# Mutational analysis of a nanobody designed against a molybdopterin synthase sulfur carrier subunit

The starting design was a 113-residue nanobody (VHH) set against the molybdopterin synthase sulfur carrier subunit from Chloroflexota, which it contacted mainly through CDR2. All structures and binding outcomes described here were computed, and none was measured. Residues are numbered sequentially along each chain, without an antibody numbering scheme.

Target sequence: MEIKVHLFSILGDLLPAEARRGQATVSLSDGATVGDLLRQLGVDRRLGCQADEVVPRAGWQVTVNDRYEADPGRVLHDGELVRIFPPVAGG

Starting design: EVQLVESGGGVVQPGGSLRLSCVASRILPSDHRMAWYRQTPGNQRDWLATIITIDAMIYADSVKGRFTVSRDNAKNTVYLQMNSLRPEDTALYYCRDDDNKYWGQGTLVTVSS

Computed backbone of the complex, before any changes:
């Protein structure tokens, strides 16, 4: 299946340099979850945490089809859009 | 140090298929991003596909649906399956370890009637 991703801020570096503005379409195995996507993209390594920790904590926000998602077990479907937002920066 | 060696290039008719291989001289960490690029004379190398894991791949729009990248970590090999080839796919094809920034030497693909 294909999942559209938009990785904001420092997470954009996880995508190929030619990926436009942190956006790419990622080919994944059918049945993959939000947590699987984050792990396979390397979000856990980039932030120094586990993928299930990123989704529910550390101030990072995840949306699926523009709806906030806190469950790393949420199963993804072909054509869905996942966005990952950084914590709000102070000052 | 790691050396990357591409193979599988050759001459093929339009509409044909080829599978390229990229063999690493040492075991690569399974989390290294491996990519394929191609280059025509006088132009920059164009990114084609990246495999992040055996289950996560990203493709350039120009090859999506025609090319498939895969990896076999037990063999230290990354593959590029190229289907429905066109004359504009004629190029020197390179494998790259994006995390270590190593390039292979390239394998030539010619699509010609």
């Amino acid at each position: 299946m294909e999942i559209k991703v938009h990785l904001f801020s420092i997470l954009g570096d996880l995508l190929p340099a030619e990926a436009r503005r942190g956006q790419a379409t990622v080919s994944l195995s059918d049945g993959a979850t939000v947590g699987d996507l984050l792990r396979q993209l390397g979000v856990d390594r980039r932030l120094g945490c586990q993928a299930d920790e990123v989704v529910p904590r550390a101030g990072w926000q995840v949306t699926v089809n523009d709806r906030y998602e806190a469950d790393p077990g949420r199963v993804l479907h072909d054509g869905e859009l996942v966005r990952i937002f950084p914590p709000v920066a102070g000052g | 140090e790691v050396q990357l060696v591409e193979s599988g290039g050759g001459v093929v008719q339009p509409g044909g298929s080829l599978r390229l291989s990229c063999v690493a001289s040492r075991i690569l960490p399974s989390d290294h991003r491996m990519a394929w690029y191609r280059q025509t004379p006088g132009n920059q190398r164009d990114w084609l596909a990246t495999i992040i894991t055996i289950d996560a791949m990203i493709y350039a729009d120009s090859v999506k649906g025609r090319f498939t990248v895969s990896r076999d970590n037990a063999k230290n090999t990354v593959y590029l399956q190229m289907n429905s080839l066109r004359p504009e796919d004629t190029a020197l094809y390179y494998c790259r370890d994006d995390d270590n920034k190593y390039w292979g030497q390239g394998t030539l693909v010619t699509v010609s009637s």

In CDR2, M57 formed a backbone hydrogen bond with the target's strand at S27, and D55 hydrogen-bonded to S29. The binder's I58 lay against target P16, A24 and V26, while I52, T53 and A56 met the helix carrying Q40 and L41. From CDR1, D31 reached target R45, and R33 bound the backbone of D13 and L14. Framework W47 covered target P16 and E18.

Each trial mutated the parent sequence, meaning the best design up to that point, and was compared with it.

## Trial 1: I58M

The binder's I58, replaced here by methionine, rested on target P16, A24 and V26. For binding to the target, I58M was predicted to be detrimental, and it was discarded. The variant could not be placed reliably. Methionine is hydrophobic but long and flexible, and may have fitted this patch less well than the branched isoleucine.

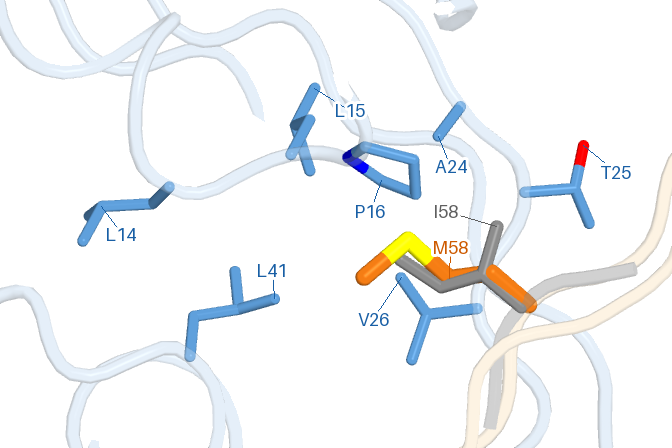
The I58M site near target P16, A24 and V26, with the old side chain gray, the new one orange and target residues blue. Throughout, dashed lines are the polar contacts of just the one model drawn; a bond that most other predictions lack is treated as absent in the text.

## Trial 2: D31Y + T50N

In the parent sequence, D31 formed a salt bridge with target R45, and T50 touched target P16. The D31Y + T50N mutant was expected to bind about as avidly as the parent, which was retained. Y31 lay against R45, and N50 still met P16. An aromatic ring can associate favorably with arginine and may have compensated for the lost charge pair, although the two mutations could also have offset each other.

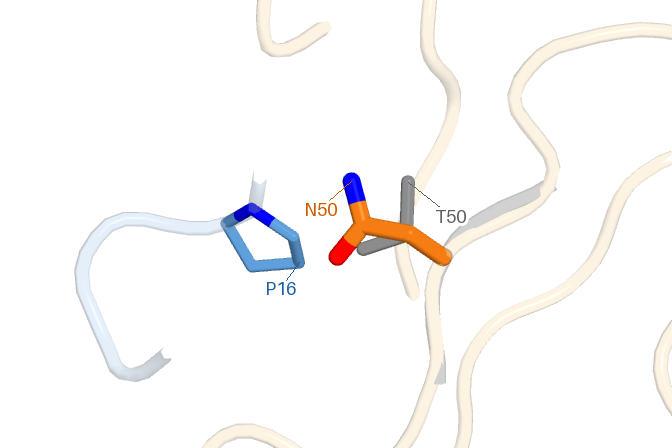
T50N beside target P16.

## Trial 3: A56Y

Tyrosine replaced the binder's A56, whose small side chain sat against target Q40. It would seem from the prediction that A56Y left affinity far lower, and alanine was kept. No dependable binding arrangement emerged. The likely reason was crowding, since a large ring here could hold CDR2 away from the target.

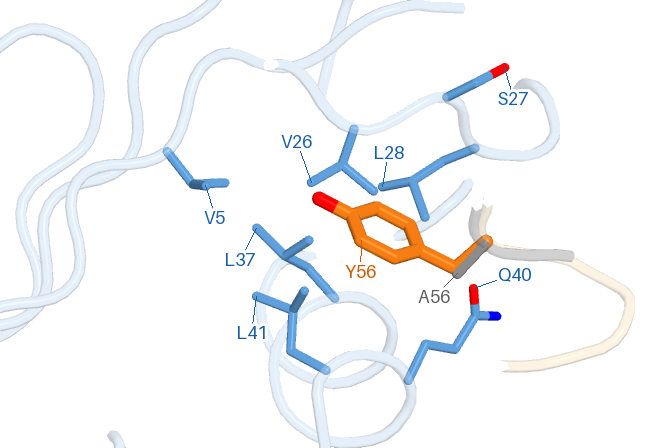
The A56Y variant laid onto the parent's pose, near target V26, L28, Q40 and L41.

## Trial 4: D55T + A56V

These mutations altered the binder's D55, hydrogen-bonded to target S29, and A56, in contact with Q40. In the modelled complex, the D55T + A56V variant bound far less favorably than the parent sequence and was rejected. Its position on the target was uncertain. Even valine may have been too large at position 56, but two adjacent β-branched residues could also have strained the loop, and neither mutation could be blamed individually.

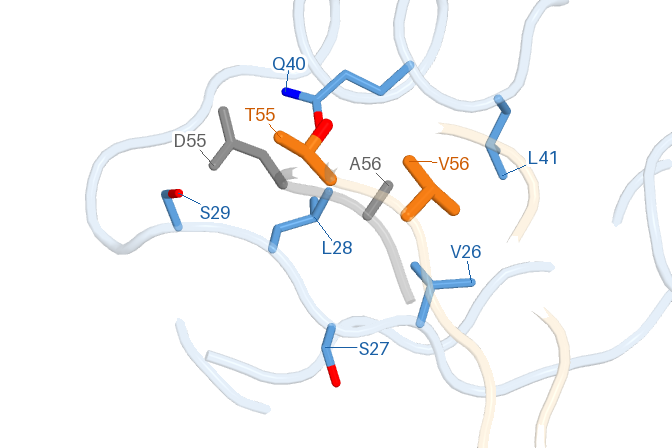
D55T + A56V near target S27, L28, S29 and Q40.

## Trial 5: D31Y + I58Y

Tyrosines replaced both D31, the partner of target R45, and I58, which covered target P16, A24 and V26. On evaluation, this binder was predicted to bind far more weakly than the parent sequence, and it was dropped. The model gave no trustworthy placement. Because D31Y had been tolerated alongside T50N, the bulky, partly polar ring at position 58 was the more probable cause.

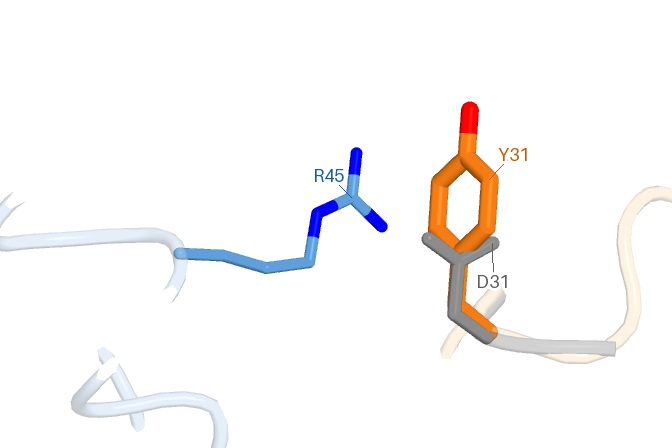
D31Y near target R45, with the variant laid onto the parent's pose.

## Trial 6: R33K + D55G

The binder's R33 hydrogen-bonded to the backbone of target D13 and L14, and D55 to S29. The binder bearing R33K + D55G was computed to engage the target far less tightly than the parent sequence, which stayed in place. A well-defined complex was not obtained. Lysine keeps the charge but lacks arginine's broad array of hydrogen-bond donors, while glycine removes a side chain and loosens the loop. Either change might have been responsible.

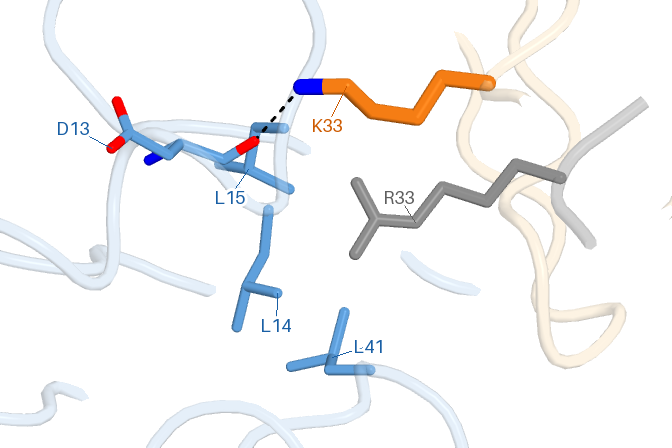
R33K near target D13, L14 and L15.

## Trial 7: D31W + D55N

The two aspartates that bound target R45 and S29 became tryptophan and asparagine, respectively. For binding to the target, D31W + D55N was predicted to be beneficial, and this variant became the parent sequence. W31 lay against R45, N55 only grazed target S27, L28, S29 and Q40, and R33 gained a hydrogen bond to the backbone of target L15. The broad indole may have suited the arginine, or the loop may have settled better without a charge at position 55; the trial did not separate these effects.

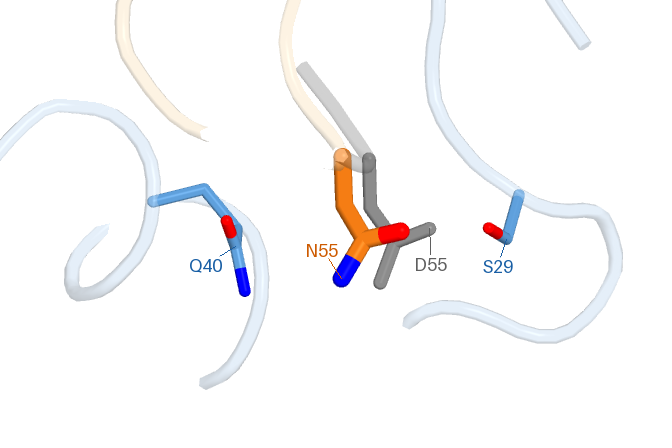
D55N near target S29 and Q40.

## Trial 8: A56Y

Tyrosine was introduced at position 56 of the new parent sequence, where alanine still touched target Q40. The A56Y mutant was expected to bind far less avidly than this parent and was not kept. Once more, the binder could not be positioned with confidence. The same result in two backgrounds suggested a lack of room at the site itself.

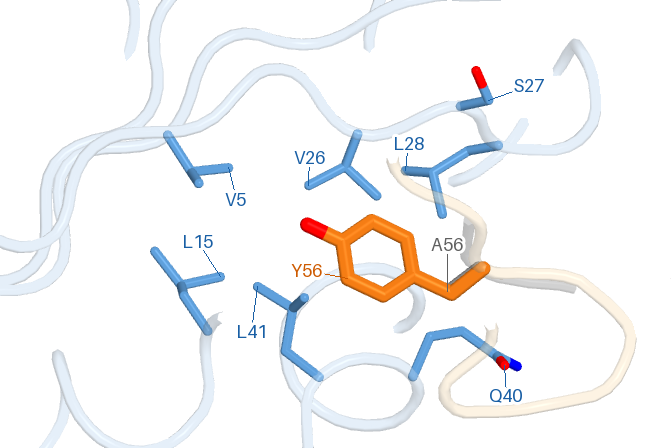
The A56Y variant laid onto the parent's pose, near target V26, S27, Q40 and L41.

## Trial 9: Y59N

Y59, at the end of CDR2, made only marginal contact with target S27. It would seem that Y59N left the predicted affinity lower, so tyrosine remained. N59 had no persistent contact with the target. So small a change in contacts hardly explained the result, and the ring may instead have supported the binder's own structure.

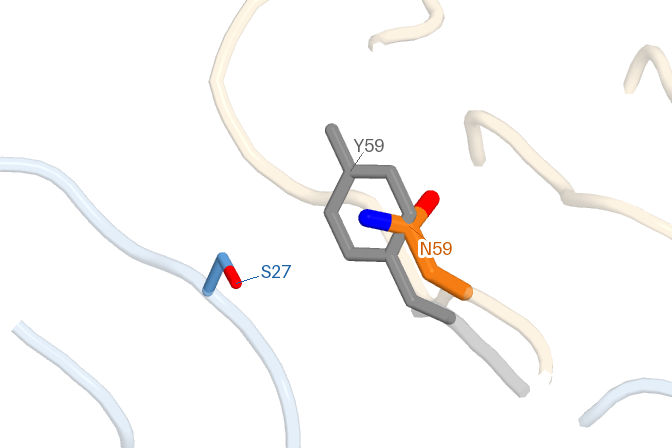
Y59N near target S27.

## Trial 10: T53A

The binder's T53 both leaned on target Q40 and hydrogen-bonded to it. In the modelled complex, the T53A variant bound less favorably than the parent sequence and was set aside. A53 still touched Q40 but lacked that hydrogen bond, while N55 gained a backbone hydrogen bond to the same residue. In this version of the loop, the new bond apparently did not make up for trimming the threonine.

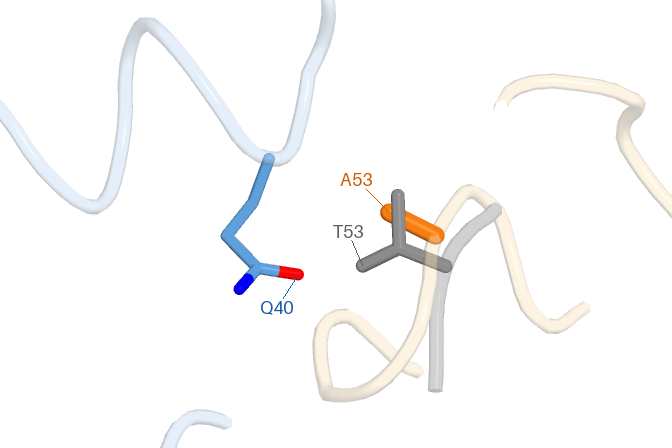
T53A beside target Q40.

## Trial 11: R33I + T53S

In this parent sequence, R33 bound the backbone of target D13 and L15, and T53 was hydrogen-bonded to Q40. The R33I + T53S binder was evaluated as binding far more weakly in the model, and neither mutation was retained. Its placement was unreliable. Serine preserves a hydroxyl, whereas an isoleucine side chain cannot hydrogen-bond at all, so losing the arginine was the likelier cause, though it was not tested alone.

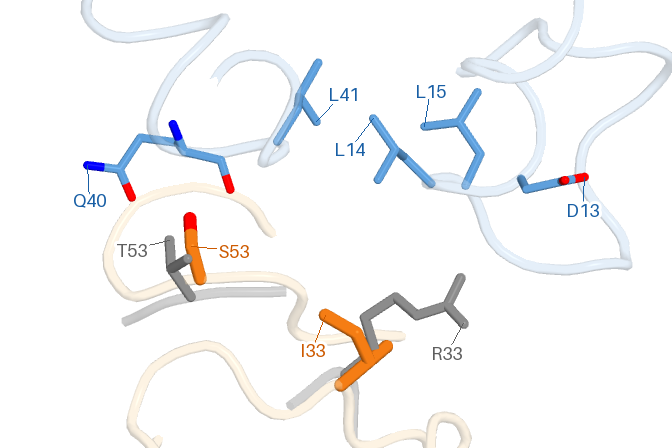
The R33I + T53S variant laid onto the parent's pose, near target D13, L14, L15 and Q40.

## Trial 12: I52F

Phenylalanine replaced the binder's I52, which lay against target L41. The binder bearing I52F was predicted to engage the target more tightly and became the parent sequence. F52 kept the L41 contact, and its larger ring may have filled this hydrophobic site more completely. The gain came despite three lost interactions: the hydrogen bonds from R33 to the target's L15 backbone and from framework Y37 to target E18, and the contact of T50 with target P16.

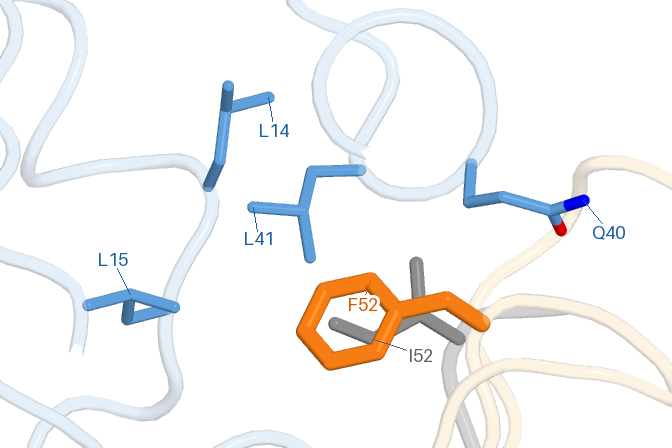
I52F near target L14, L15, Q40 and L41.

## Trial 13: I58L

I58, still resting on target P16, A24 and V26, was exchanged for its isomer leucine. For binding to the target, I58L was computed to be detrimental, and isoleucine was kept. L58 touched the same three residues, so the contacts alone did not account for the loss. Together with the methionine result, this suggested that the site was sensitive to side-chain shape, perhaps preferring a branch at the β-carbon.

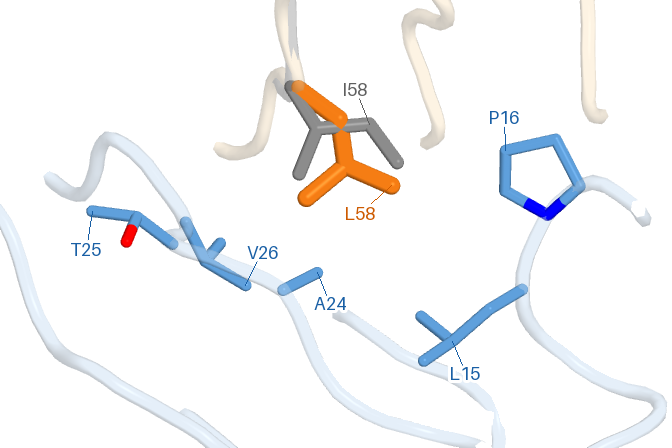
I58L against target P16, A24 and V26.

## Trial 14: I58Y

Tyrosine was now the only mutation, replacing I58 over the same patch of target P16, A24 and V26. The I58Y mutant was expected to bind far less avidly than the parent sequence and was discarded. No convincing complex was found, probably because the ring did not fit. This supported the view that I58Y had caused the loss in trial 5.

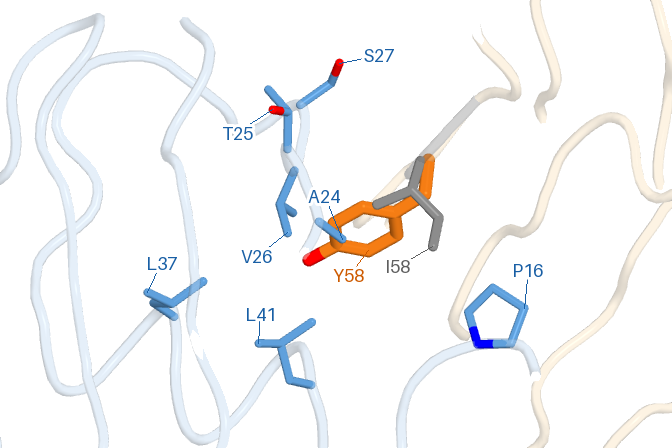
The I58Y variant laid onto the parent's pose, near target P16, A24, V26 and L41.

## Trial 15: T53N + I54P

The binder's T53 was hydrogen-bonded to target Q40, whereas I54 had no lasting contact with the target. It would seem from the model that T53N + I54P left affinity higher, and both mutations entered the parent sequence. N53 only brushed Q40, but P54 and F52 now lay against it. In CDR1, H32 gained close contact and a hydrogen bond with target R45, while W31 lost its contact there. Proline may have fixed the CDR2 turn in a favorable shape, although the pair could not be separated in this trial.

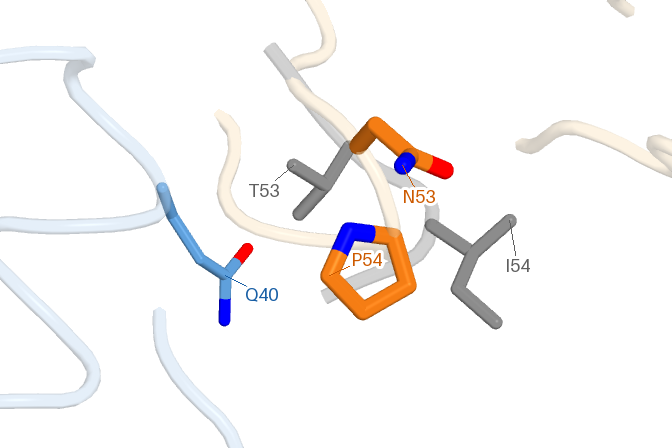
T53N + I54P beside target Q40.

## Trial 16: P54A

Alanine replaced P54, whose ring rested on target Q40. In the modelled complex, the P54A variant bound less favorably than the parent sequence, so proline stayed. A54 made no stable contact with the target, F52 lost Q40, and H32 gave up R45, to which W31 returned. This reversal with N53 still present indicated that proline supported the new arrangement, probably through both its own contact and its restraint of the backbone.

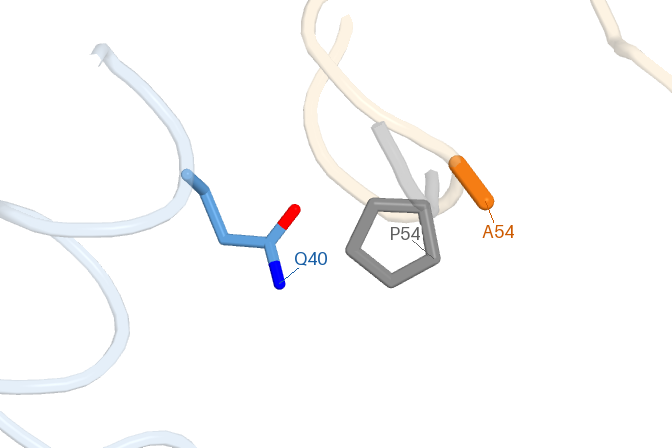
P54A near target Q40.

## Trial 17: H32N + N100D

The binder's H32 lay against target Q40 and R45, hydrogen-bonding to the backbone of the former and to the latter. N100, in CDR3, had no consistent contact with the target. On evaluation, H32N + N100D was predicted to bind about as strongly as the parent sequence, which was retained. N32 preserved only the hydrogen bond to the Q40 backbone, and D100 remained out of contact. The histidine's other interactions may therefore have been dispensable, unless N100D compensated indirectly.

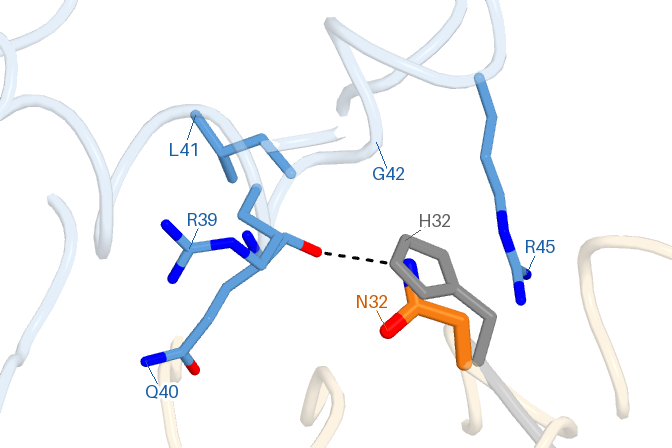
H32N near target Q40 and R45.

## The final design

The best design was that of trial 15, carrying D31W + I52F + T53N + I54P + D55N. Its predicted binding was far better than that of the starting design, although the modelled interface was only moderately confident.

Final sequence: EVQLVESGGGVVQPGGSLRLSCVASRILPSWHRMAWYRQTPGNQRDWLATIFNPNAMIYADSVKGRFTVSRDNAKNTVYLQMNSLRPEDTALYYCRDDDNKYWGQGTLVTVSS

In this model, H32, F52, P54, N55 and A56 surrounded target Q40, and N55 also hydrogen-bonded to S29. The original interactions of R33, W47, M57 and I58 were present, and framework K64 formed a salt bridge with target E2.

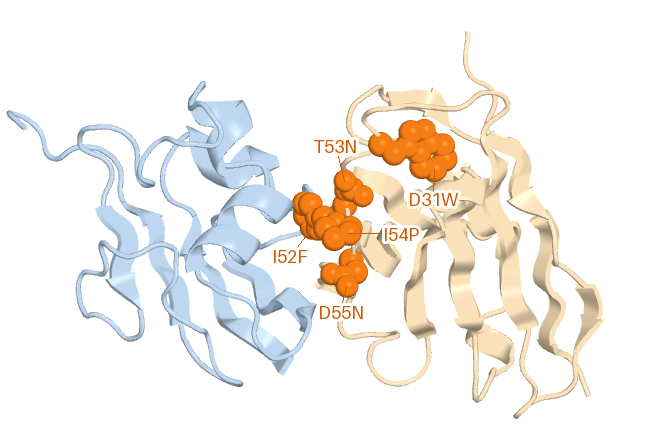
The final complex, with the target pale blue, the binder pale orange and the side chains that differ from the start shown as orange spheres.

## What the target asks of a binder

The predictions favored a closely fitted CDR2 running between the target's strand at S27 and its helix at Q40 and L41. They preferred phenylalanine at binder position 52 against L41, proline at 54 against Q40, a small alanine at 56, and isoleucine at 58 over P16, A24 and V26. Tyrosine was preferred to asparagine at 59. Arginine at 33, bound to the target's backbone, appeared worth preserving, although it was only replaced in paired mutations. The backbone bond from M57 and the contacts of W47 persisted but were never tested.

The polar contacts near target R45 seemed more adaptable, since aromatic residues at binder position 31 and asparagine at 32 were accommodated. Asparagine suited positions 53 and 55, each introduced with another mutation, and threonine's hydrogen bond at 53 was not needed once proline followed it. The predictions argued most strongly against tyrosine at 56 or 58, and also against methionine or leucine at 58 and alanine at 53 or 54.